Interviewer: The target is a type II toxin-antitoxin system PemK/MazF family toxin from Nocardia.

Target sequence: MTSAHPDAARPRQGEVWAFAPSIAGRAAPSSLGPDLVLVVSNSRDNAMLPHIAVLPVANAPATDLTVLLEVGDPRPGMTVDVTRGRTIPKRWLVSCEGSVTRKKMREVFAAEVQYRCPEPE

Starting minibinder: SERELIERFAKLFIENVEEGKFAEALAASDRIAELMFQLPETEENEEFANRIQREMLKALREYRRRRGIQ

The predicted pose of the binder on its target:
Amino acid sequence: MTSAHPDAARPRQGEVWAFAPSIAGRAAPSSLGPDLVLVVSNSRDNAMLPHIAVLPVANAPATDLTVLLEVGDPRPGMTVDVTRGRTIPKRWLVSCEGSVTRKKMREVFAAEVQYRCPEPE
Amino acid sequence: SERELIERFAKLFIENVEEGKFAEALAASDRIAELMFQLPETEENEEFANRIQREMLKALREYRRRRGIQ
């Protein structure tokens, strides 16, 4: 059975999803990333488009390039890597772990902007 | 070819979005998603899929802008 999770047709911004990392199926190739992602693309666009924008969520140490998930978020203690943004097919999504708080989502966007800030010259 | 089919469905998606036919647009999007999933994972195909995704997104955003919807 390879059918997508029904809610995966409409992933919402701020949701943390498990995706299928298996190479044997049609699952996402996970070249070195986690099997959890945070959806960062707009919910209304996600509902209509085949792909979504995501950031990896991993069990890795917090750094100045990651955002720590806390109590109130899915998977507290895990980190969101703002440097490894990627577009993936919605069909790769398997199960929703919940949504991060609005505060955390703002932290993620702020960190992403900081990472891409133009160098002073 | 699969890319030609994807381009045809993307045009259909865009036309249906422009006409506000979202059930039909969604059906086209589902066909695109299935066809893209069948493409070999190459840099060229990733760039192609990204271009198609951007064209489809542009149509959605343009429709909403014209209608005052956000």

All structures and changes in binding are computed predictions, unconfirmed by measurement.

Is leucine in place of the binder's Met36 favourable for binding?

Designer: It looks neutral in the prediction. Met36, in helix 2, only grazes the target's Pro50 and His51. Leucine rests against Pro50, but this exchange of greasy side chains brings no clear gain, so the parent sequence keeps methionine.

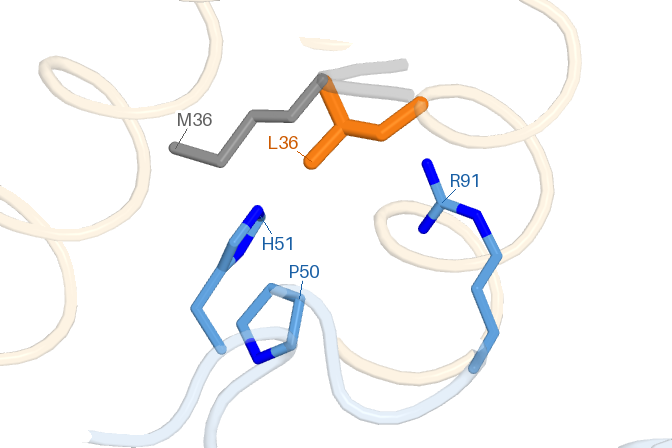
Leucine in place of Met36, with the old side chain gray, the new one orange, and target Pro50, His51 and Arg91 blue. Each close-up shows one of several predicted models, with close polar atoms joined by dashes; the text counts only contacts that most of the models share.

Interviewer: In what direction, if any, would serine in place of Ala33 move binding?

Designer: Upward, by prediction. Serine keeps alanine's contact with target Pro50 and adds a hydrogen bond to target Arg91. A small hydroxyl group seems to suit this spot on helix 2, between a nonpolar ring and a charged side chain. This candidate becomes the parent sequence.

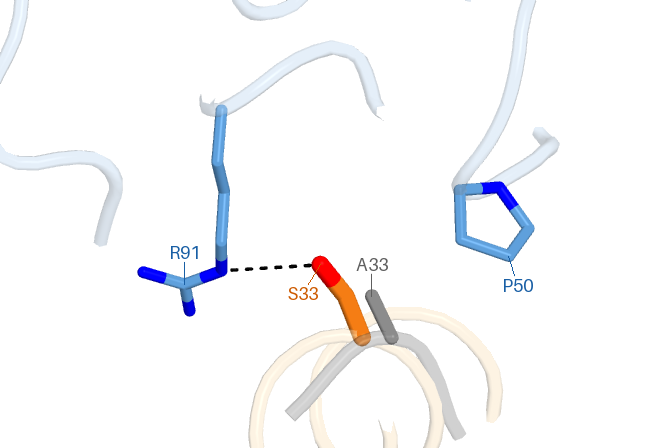
Serine in place of Ala33, beside target Pro50 and Arg91.

Interviewer: Is binding lower or higher with glutamate in place of Gln53?

Designer: Predicted binding is far lower. Gln53, in helix 3, lies against target Leu49 and His51 and hydrogen-bonds to the His51 backbone. With glutamate, the binder has no reliable placement. The two side chains have similar shapes, so the likely problem is a negative charge in a sheltered spot. Gln53 stays.

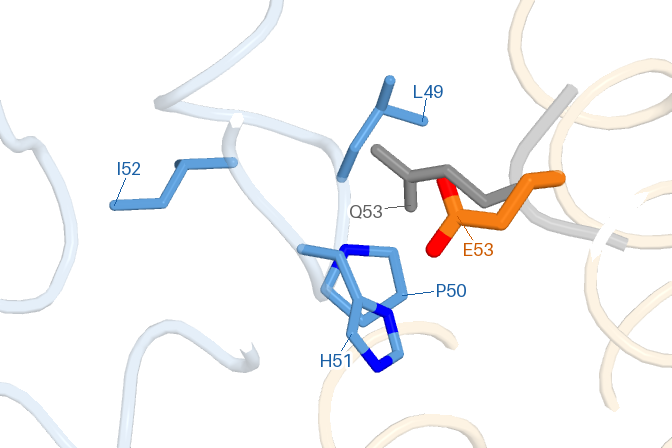
Glutamate in place of Gln53, with target Leu49, Pro50, His51 and Ile52.

Interviewer: Do glutamine in place of Leu39 and tryptophan in place of Met56 make the binder stickier?

Designer: No, it is predicted to be much less sticky, and both are dropped. Leu39 is a loop residue without a lasting target contact, while Met56, in helix 3, nestles against target Leu49 and Pro50. No convincing complex emerges afterwards. Tryptophan may be too bulky there, though either mutation could be responsible.

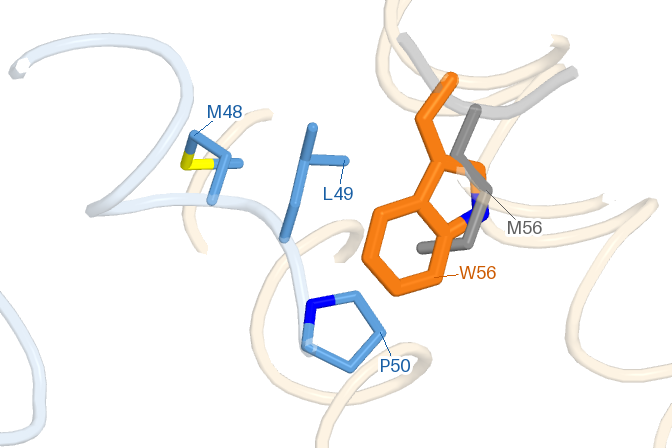
Tryptophan in place of Met56, overlaid on the parent's pose near target Met48, Leu49 and Pro50.

Interviewer: Are asparagines in place of Glu41 and Glu46 favourable or unfavourable?

Designer: Strongly unfavourable, as modelled. Glu41, in the loop, just brushes target Ile23 and Trp92, and Glu46, in helix 3, has no consistent partner. Those contacts don't explain why the candidate's docking becomes uncertain. Both glutamates stay.

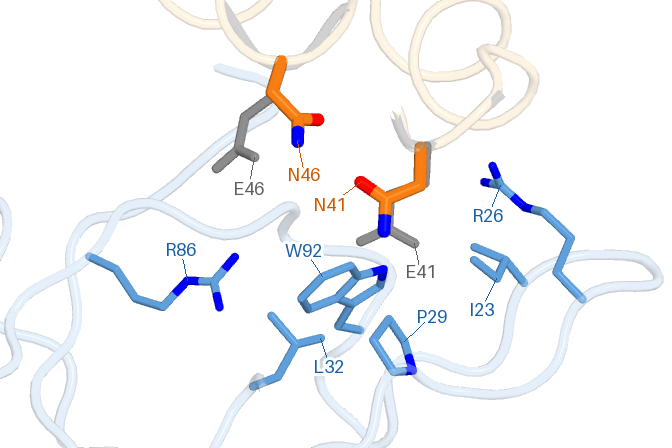
Asparagines in place of Glu41 and Glu46, overlaid on the parent's pose near target Ile23, Arg26, Arg86 and Trp92.

Interviewer: Which way does binding move with glutamate in place of Leu39 and alanine in place of Arg64?

Designer: Sharply downward in the prediction, so neither is kept. Arg64, in helix 3, forms a salt bridge with target Asp45 and lies against target Arg44 despite their like charges. The candidate has no dependable binding position. Losing that bridge is a plausible cause, but the new charge in the loop may also matter.

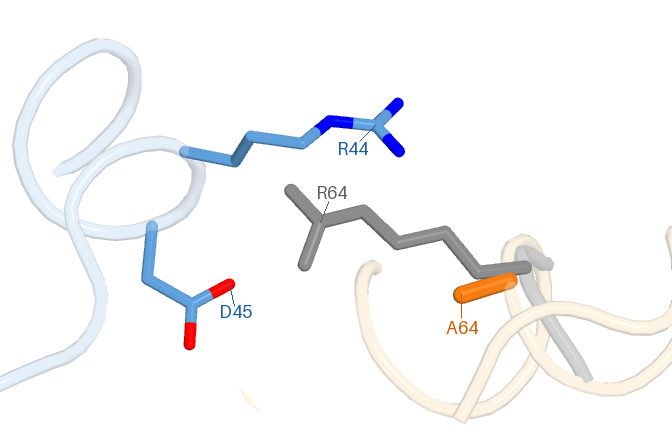
Alanine in place of Arg64, overlaid on the parent's pose beside target Arg44 and Asp45.

Interviewer: With isoleucine in place of Leu39 and glutamate in place of Arg61, is binding lower or higher?

Designer: Much lower, as computed, with no trustworthy arrangement of the complex. Arg61, in helix 3, also pairs with target Asp45, so glutamate would probably turn attraction into repulsion. The loop mutation looks milder, but its effect isn't separated. The parent sequence stands.

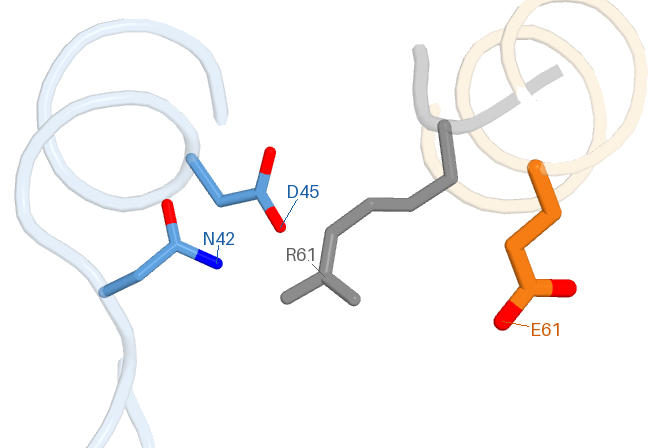
Glutamate in place of Arg61, near target Asn42 and Asp45.

Interviewer: Is the binder stickier with aspartate in place of Glu34 and phenylalanine in place of Met36?

Designer: Yes, it is predicted to be stickier. Glu34 hardly meets target Arg91, whereas the shorter aspartate forms a salt bridge with it. Phenylalanine lies against target Pro50 and His51, as methionine does in the current parent sequence. The charge pair, the broad aromatic ring or both may help, and these helix 2 mutations go forward together.

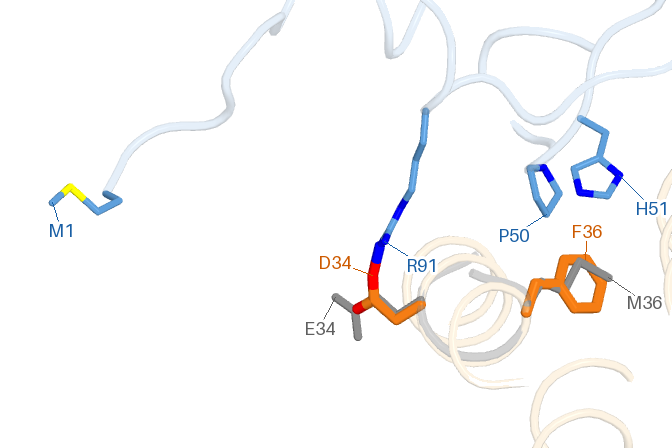
Aspartate in place of Glu34 and phenylalanine in place of Met36, with target Pro50, His51 and Arg91.

Interviewer: Is isoleucine in place of Glu41 favourable or unfavourable?

Designer: Neither; the prediction is about level. Glu41 has no persistent contact here, while isoleucine reaches target Ile23 and Trp92. Binder Ile32 gains contact with target Pro50, and binder Phe37 with target Ser22 and the Ala24 backbone. However, binder Ser33 loses its hydrogen bond to Arg91, and binder Phe36 leaves Pro50. Gains and losses may cancel, and the mutation is left out.

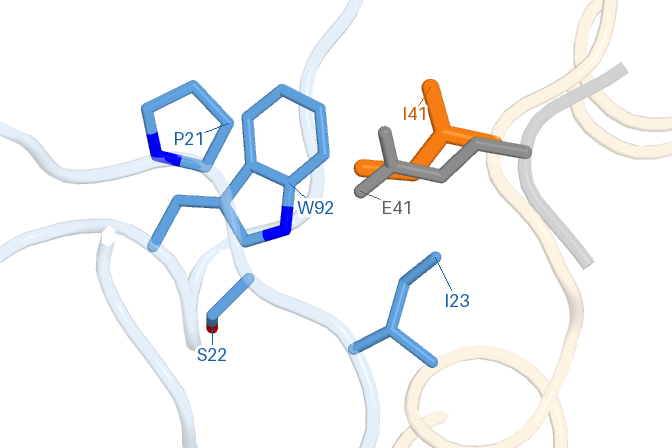
Isoleucine in place of Glu41, with the parent overlaid on the new pose near target Ser22, Ile23 and Trp92.

Interviewer: Where do alanine in place of Ser29 and serine in place of Ile69 take binding?

Designer: Far downward, by prediction, so both are discarded. Ser29, in helix 2, hydrogen-bonds to the backbone of target Met48, while Ile69, in the tail, only skims target Arg44. The candidate cannot be placed with confidence. I suspect the missing hydroxyl at position 29, although the pairing leaves that open.

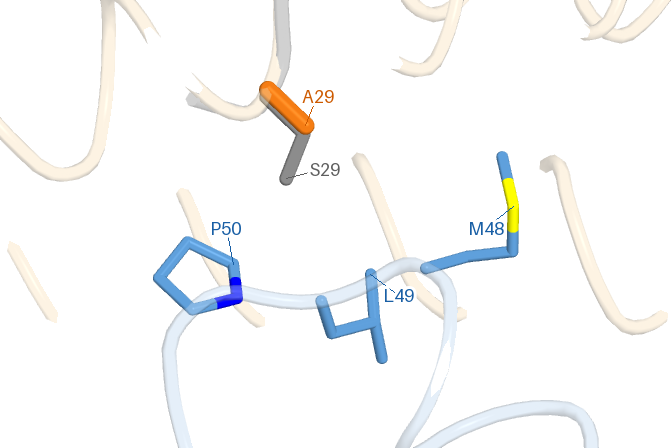
Alanine in place of Ser29, overlaid on the parent's pose by target Met48, Leu49 and Pro50.

Interviewer: Is binding lower or higher with glutamate in place of Ser29 and lysine in place of Phe36?

Designer: It is expected to be far lower, and no credible bound structure appears. One mutation replaces the small hydrogen-bonding partner of target Met48, and the other removes the ring against target Pro50 and His51. Long, charged side chains probably suit this largely nonpolar stretch poorly. Neither is carried forward.

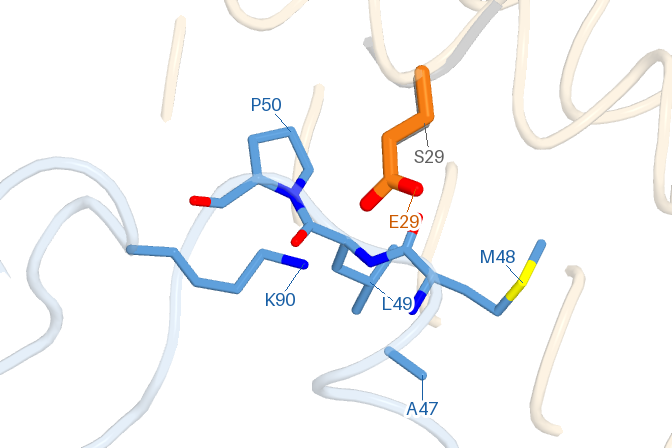
Glutamate in place of Ser29, overlaid on the parent's pose near target Met48, Pro50 and Lys90.

Interviewer: Do asparagine in place of Gln53 and phenylalanine in place of Leu57 make it stickier?

Designer: No, far less sticky in the prediction. Asparagine still touches target His51 but loses the backbone hydrogen bond and the contact with target Leu49. Phenylalanine, a turn along helix 3, keeps leucine's contacts with target Asp45 and Leu49. Binder Ser33 also loses its bond to target Arg91. Shortening one side chain while enlarging its neighbour may spoil the fit, and both are set aside.

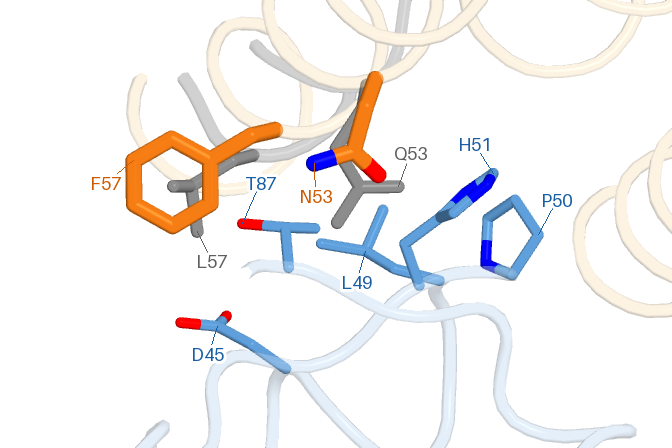
Asparagine in place of Gln53 and phenylalanine in place of Leu57, with target Asp45, Leu49 and His51.

Interviewer: Are aspartate in place of Phe37 and tryptophan in place of Glu41 favourable?

Designer: Favourable, as modelled. Phe37, in helix 2, leans on target Arg91, whereas aspartate makes a salt bridge with it. Tryptophan brings a previously unengaged loop position against target His51, Pro89 and Trp92.

Elsewhere, the backbone of binder Asp30 hydrogen-bonds to Arg91, and binder Ser33 trades its hydrogen bond with that arginine for packing. Binder Ile32 takes over from Phe36 against target Pro50. Charge pairing and aromatic packing could both contribute, and the pair joins the parent sequence.

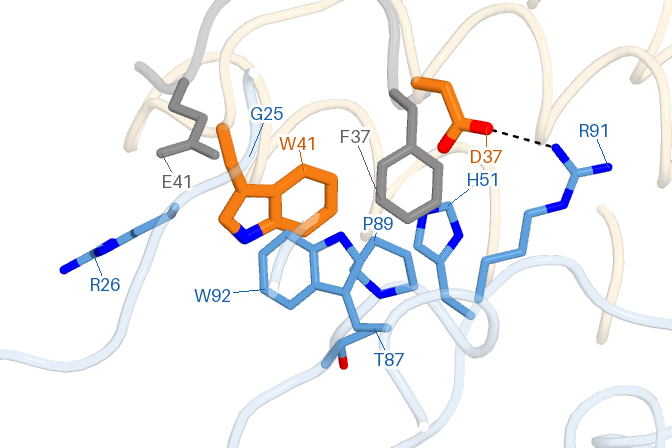
Aspartate in place of Phe37 and tryptophan in place of Glu41, with the parent overlaid on the new pose near target His51, Pro89, Arg91 and Trp92.

Interviewer: In what direction would leucine in place of Gln53 move binding?

Designer: Predicted binding stays about where it is. Leucine retains the contacts with target Leu49 and His51 but gives up the backbone hydrogen bond, and binder Ala49 loses touch with His51. That bond therefore seems dispensable if an uncharged side chain fits well. The parent sequence keeps glutamine.

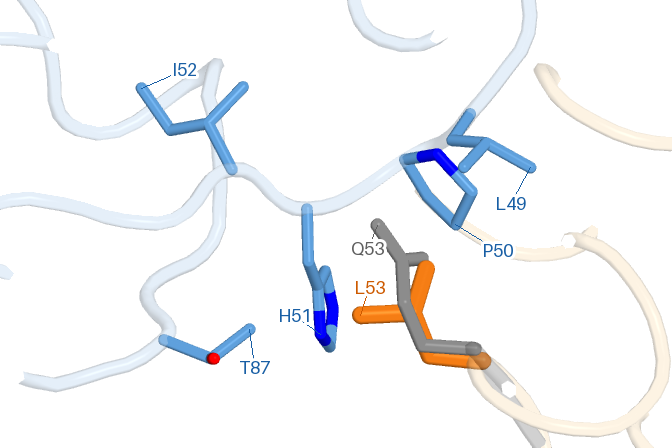
Leucine in place of Gln53, beside target Leu49, Pro50 and His51.

Interviewer: Is binding lower or higher with alanine in place of Pro40 and methionine in place of Gln53?

Designer: Lower, as computed, so neither is adopted. Methionine spans target Leu49, Pro50 and His51 without glutamine's hydrogen bond. Binder Phe36 regains Pro50, while binder Ala49 loses His51. Leucine tolerates the same losses, so they don't explain the result alone. Neither residue at position 40 holds on to the target, but removing proline might loosen the loop.

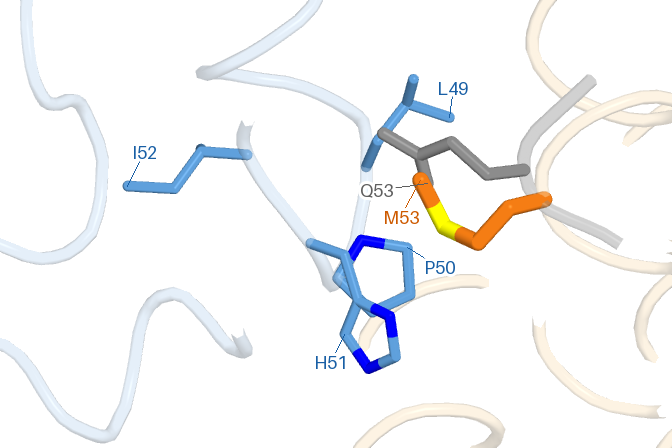
Methionine in place of Gln53, with target Leu49, Pro50 and His51.

Interviewer: Do valine in place of Ser29 and leucine in place of Trp41 make the binder stickier?

Designer: No, it is modelled as less sticky. Valine touches target Pro50 but lacks serine's hydrogen bond to target Met48. Leucine keeps target Trp92 and picks up Ile23, while giving up His51 and Pro89. Binder Phe13, in helix 1, also comes away from Met48 and Leu49. Any of these losses could matter, and the parent sequence is unchanged.

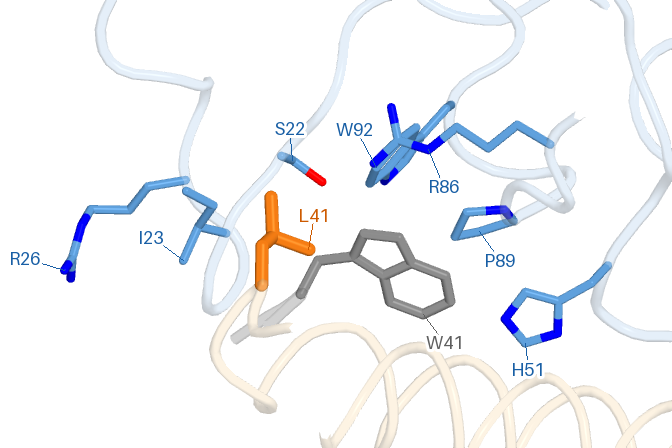
Leucine in place of Trp41, among target Ile23, His51, Pro89 and Trp92.

Interviewer: Is serine in place of Gln70 favourable or unfavourable?

Designer: Neither; it is predicted to be about neutral. Gln70, at the binder's tip, hydrogen-bonds through its backbone to target Arg44, which serine scarcely reaches. A bond at a presumably mobile chain end may be worth little. Gln70 remains.

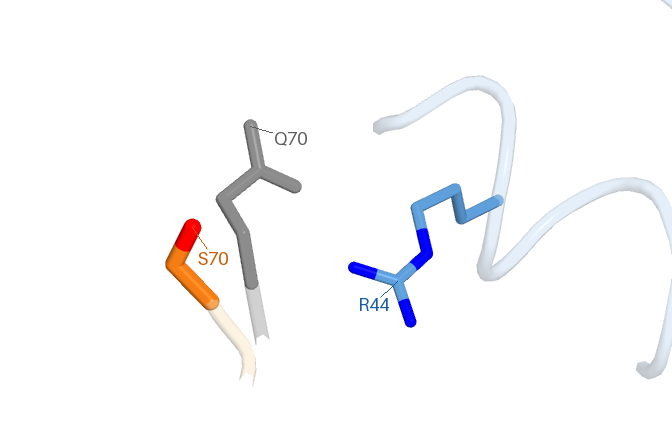
Serine in place of Gln70, beside target Arg44.

Interviewer: Which way do tyrosine in place of Glu46 and phenylalanine in place of Asn50 move binding?

Designer: Downward, by prediction. In helix 3, Glu46 now forms a salt bridge with target Arg86, and Asn50 hydrogen-bonds to target Thr87. Tyrosine instead lies against Thr87 and bonds to its backbone, while phenylalanine makes only glancing contact with it. Binder Asp30 also loses its backbone bond to target Arg91. This polar patch seems to prefer the original pair, which stays.

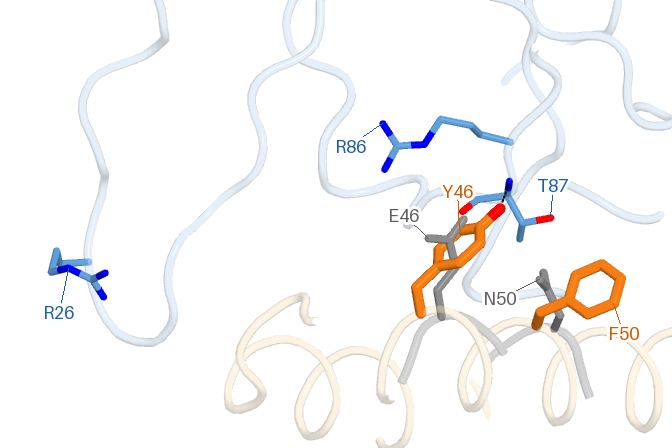
Tyrosine in place of Glu46 and phenylalanine in place of Asn50, with target Arg26, Arg86 and Thr87.

Interviewer: Which candidate is best overall?

Designer: The one with serine in place of Ala33, aspartates in place of Glu34 and Phe37, phenylalanine in place of Met36 and tryptophan in place of Glu41. Its predicted binding is far better than the starting design's, and its interface is modelled with confidence.

Its sequence: SERELIERFAKLFIENVEEGKFAEALAASDRISDLFDQLPWTEENEEFANRIQREMLKALREYRRRRGIQ

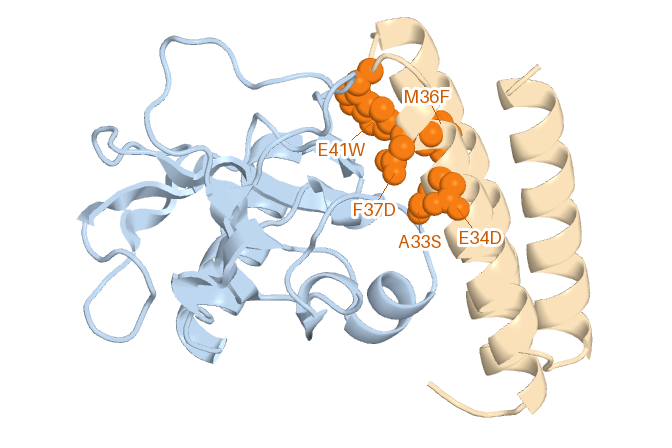
The whole final complex, with the target pale blue, the binder pale orange and side chains that differ from the start as orange spheres.

Interviewer: What does this target want from a binder?

Designer: The predictions favour a close-fitting, uncharged surface around the target's Met48 to His51 stretch. Binder Phe13, Phe22, Leu26, Ile32, Phe36, Met56, Leu57 and Leu60 supply the nonpolar packing. Binder Ser29 and Gln53 add hydrogen bonds to the target's backbone, though leucine serves about equally at position 53.

Around that core, they favour complementary charges: binder Asp34 and Asp37 for target Arg91, with the small Ser33 alongside, binder Glu46 for target Arg86, and binder Arg61 and Arg64 for target Asp45. A large aromatic residue at binder position 41 appears to suit target His51, Pro89 and Trp92.

The clearest thing to avoid is a negative charge at binder position 53. Less certainly, because those mutations come in pairs, the predictions argue against replacing Ser29, putting a charge at position 36, enlarging Met56 or Leu57, placing aromatic rings at positions 46 and 50, or removing the arginines that face target Asp45.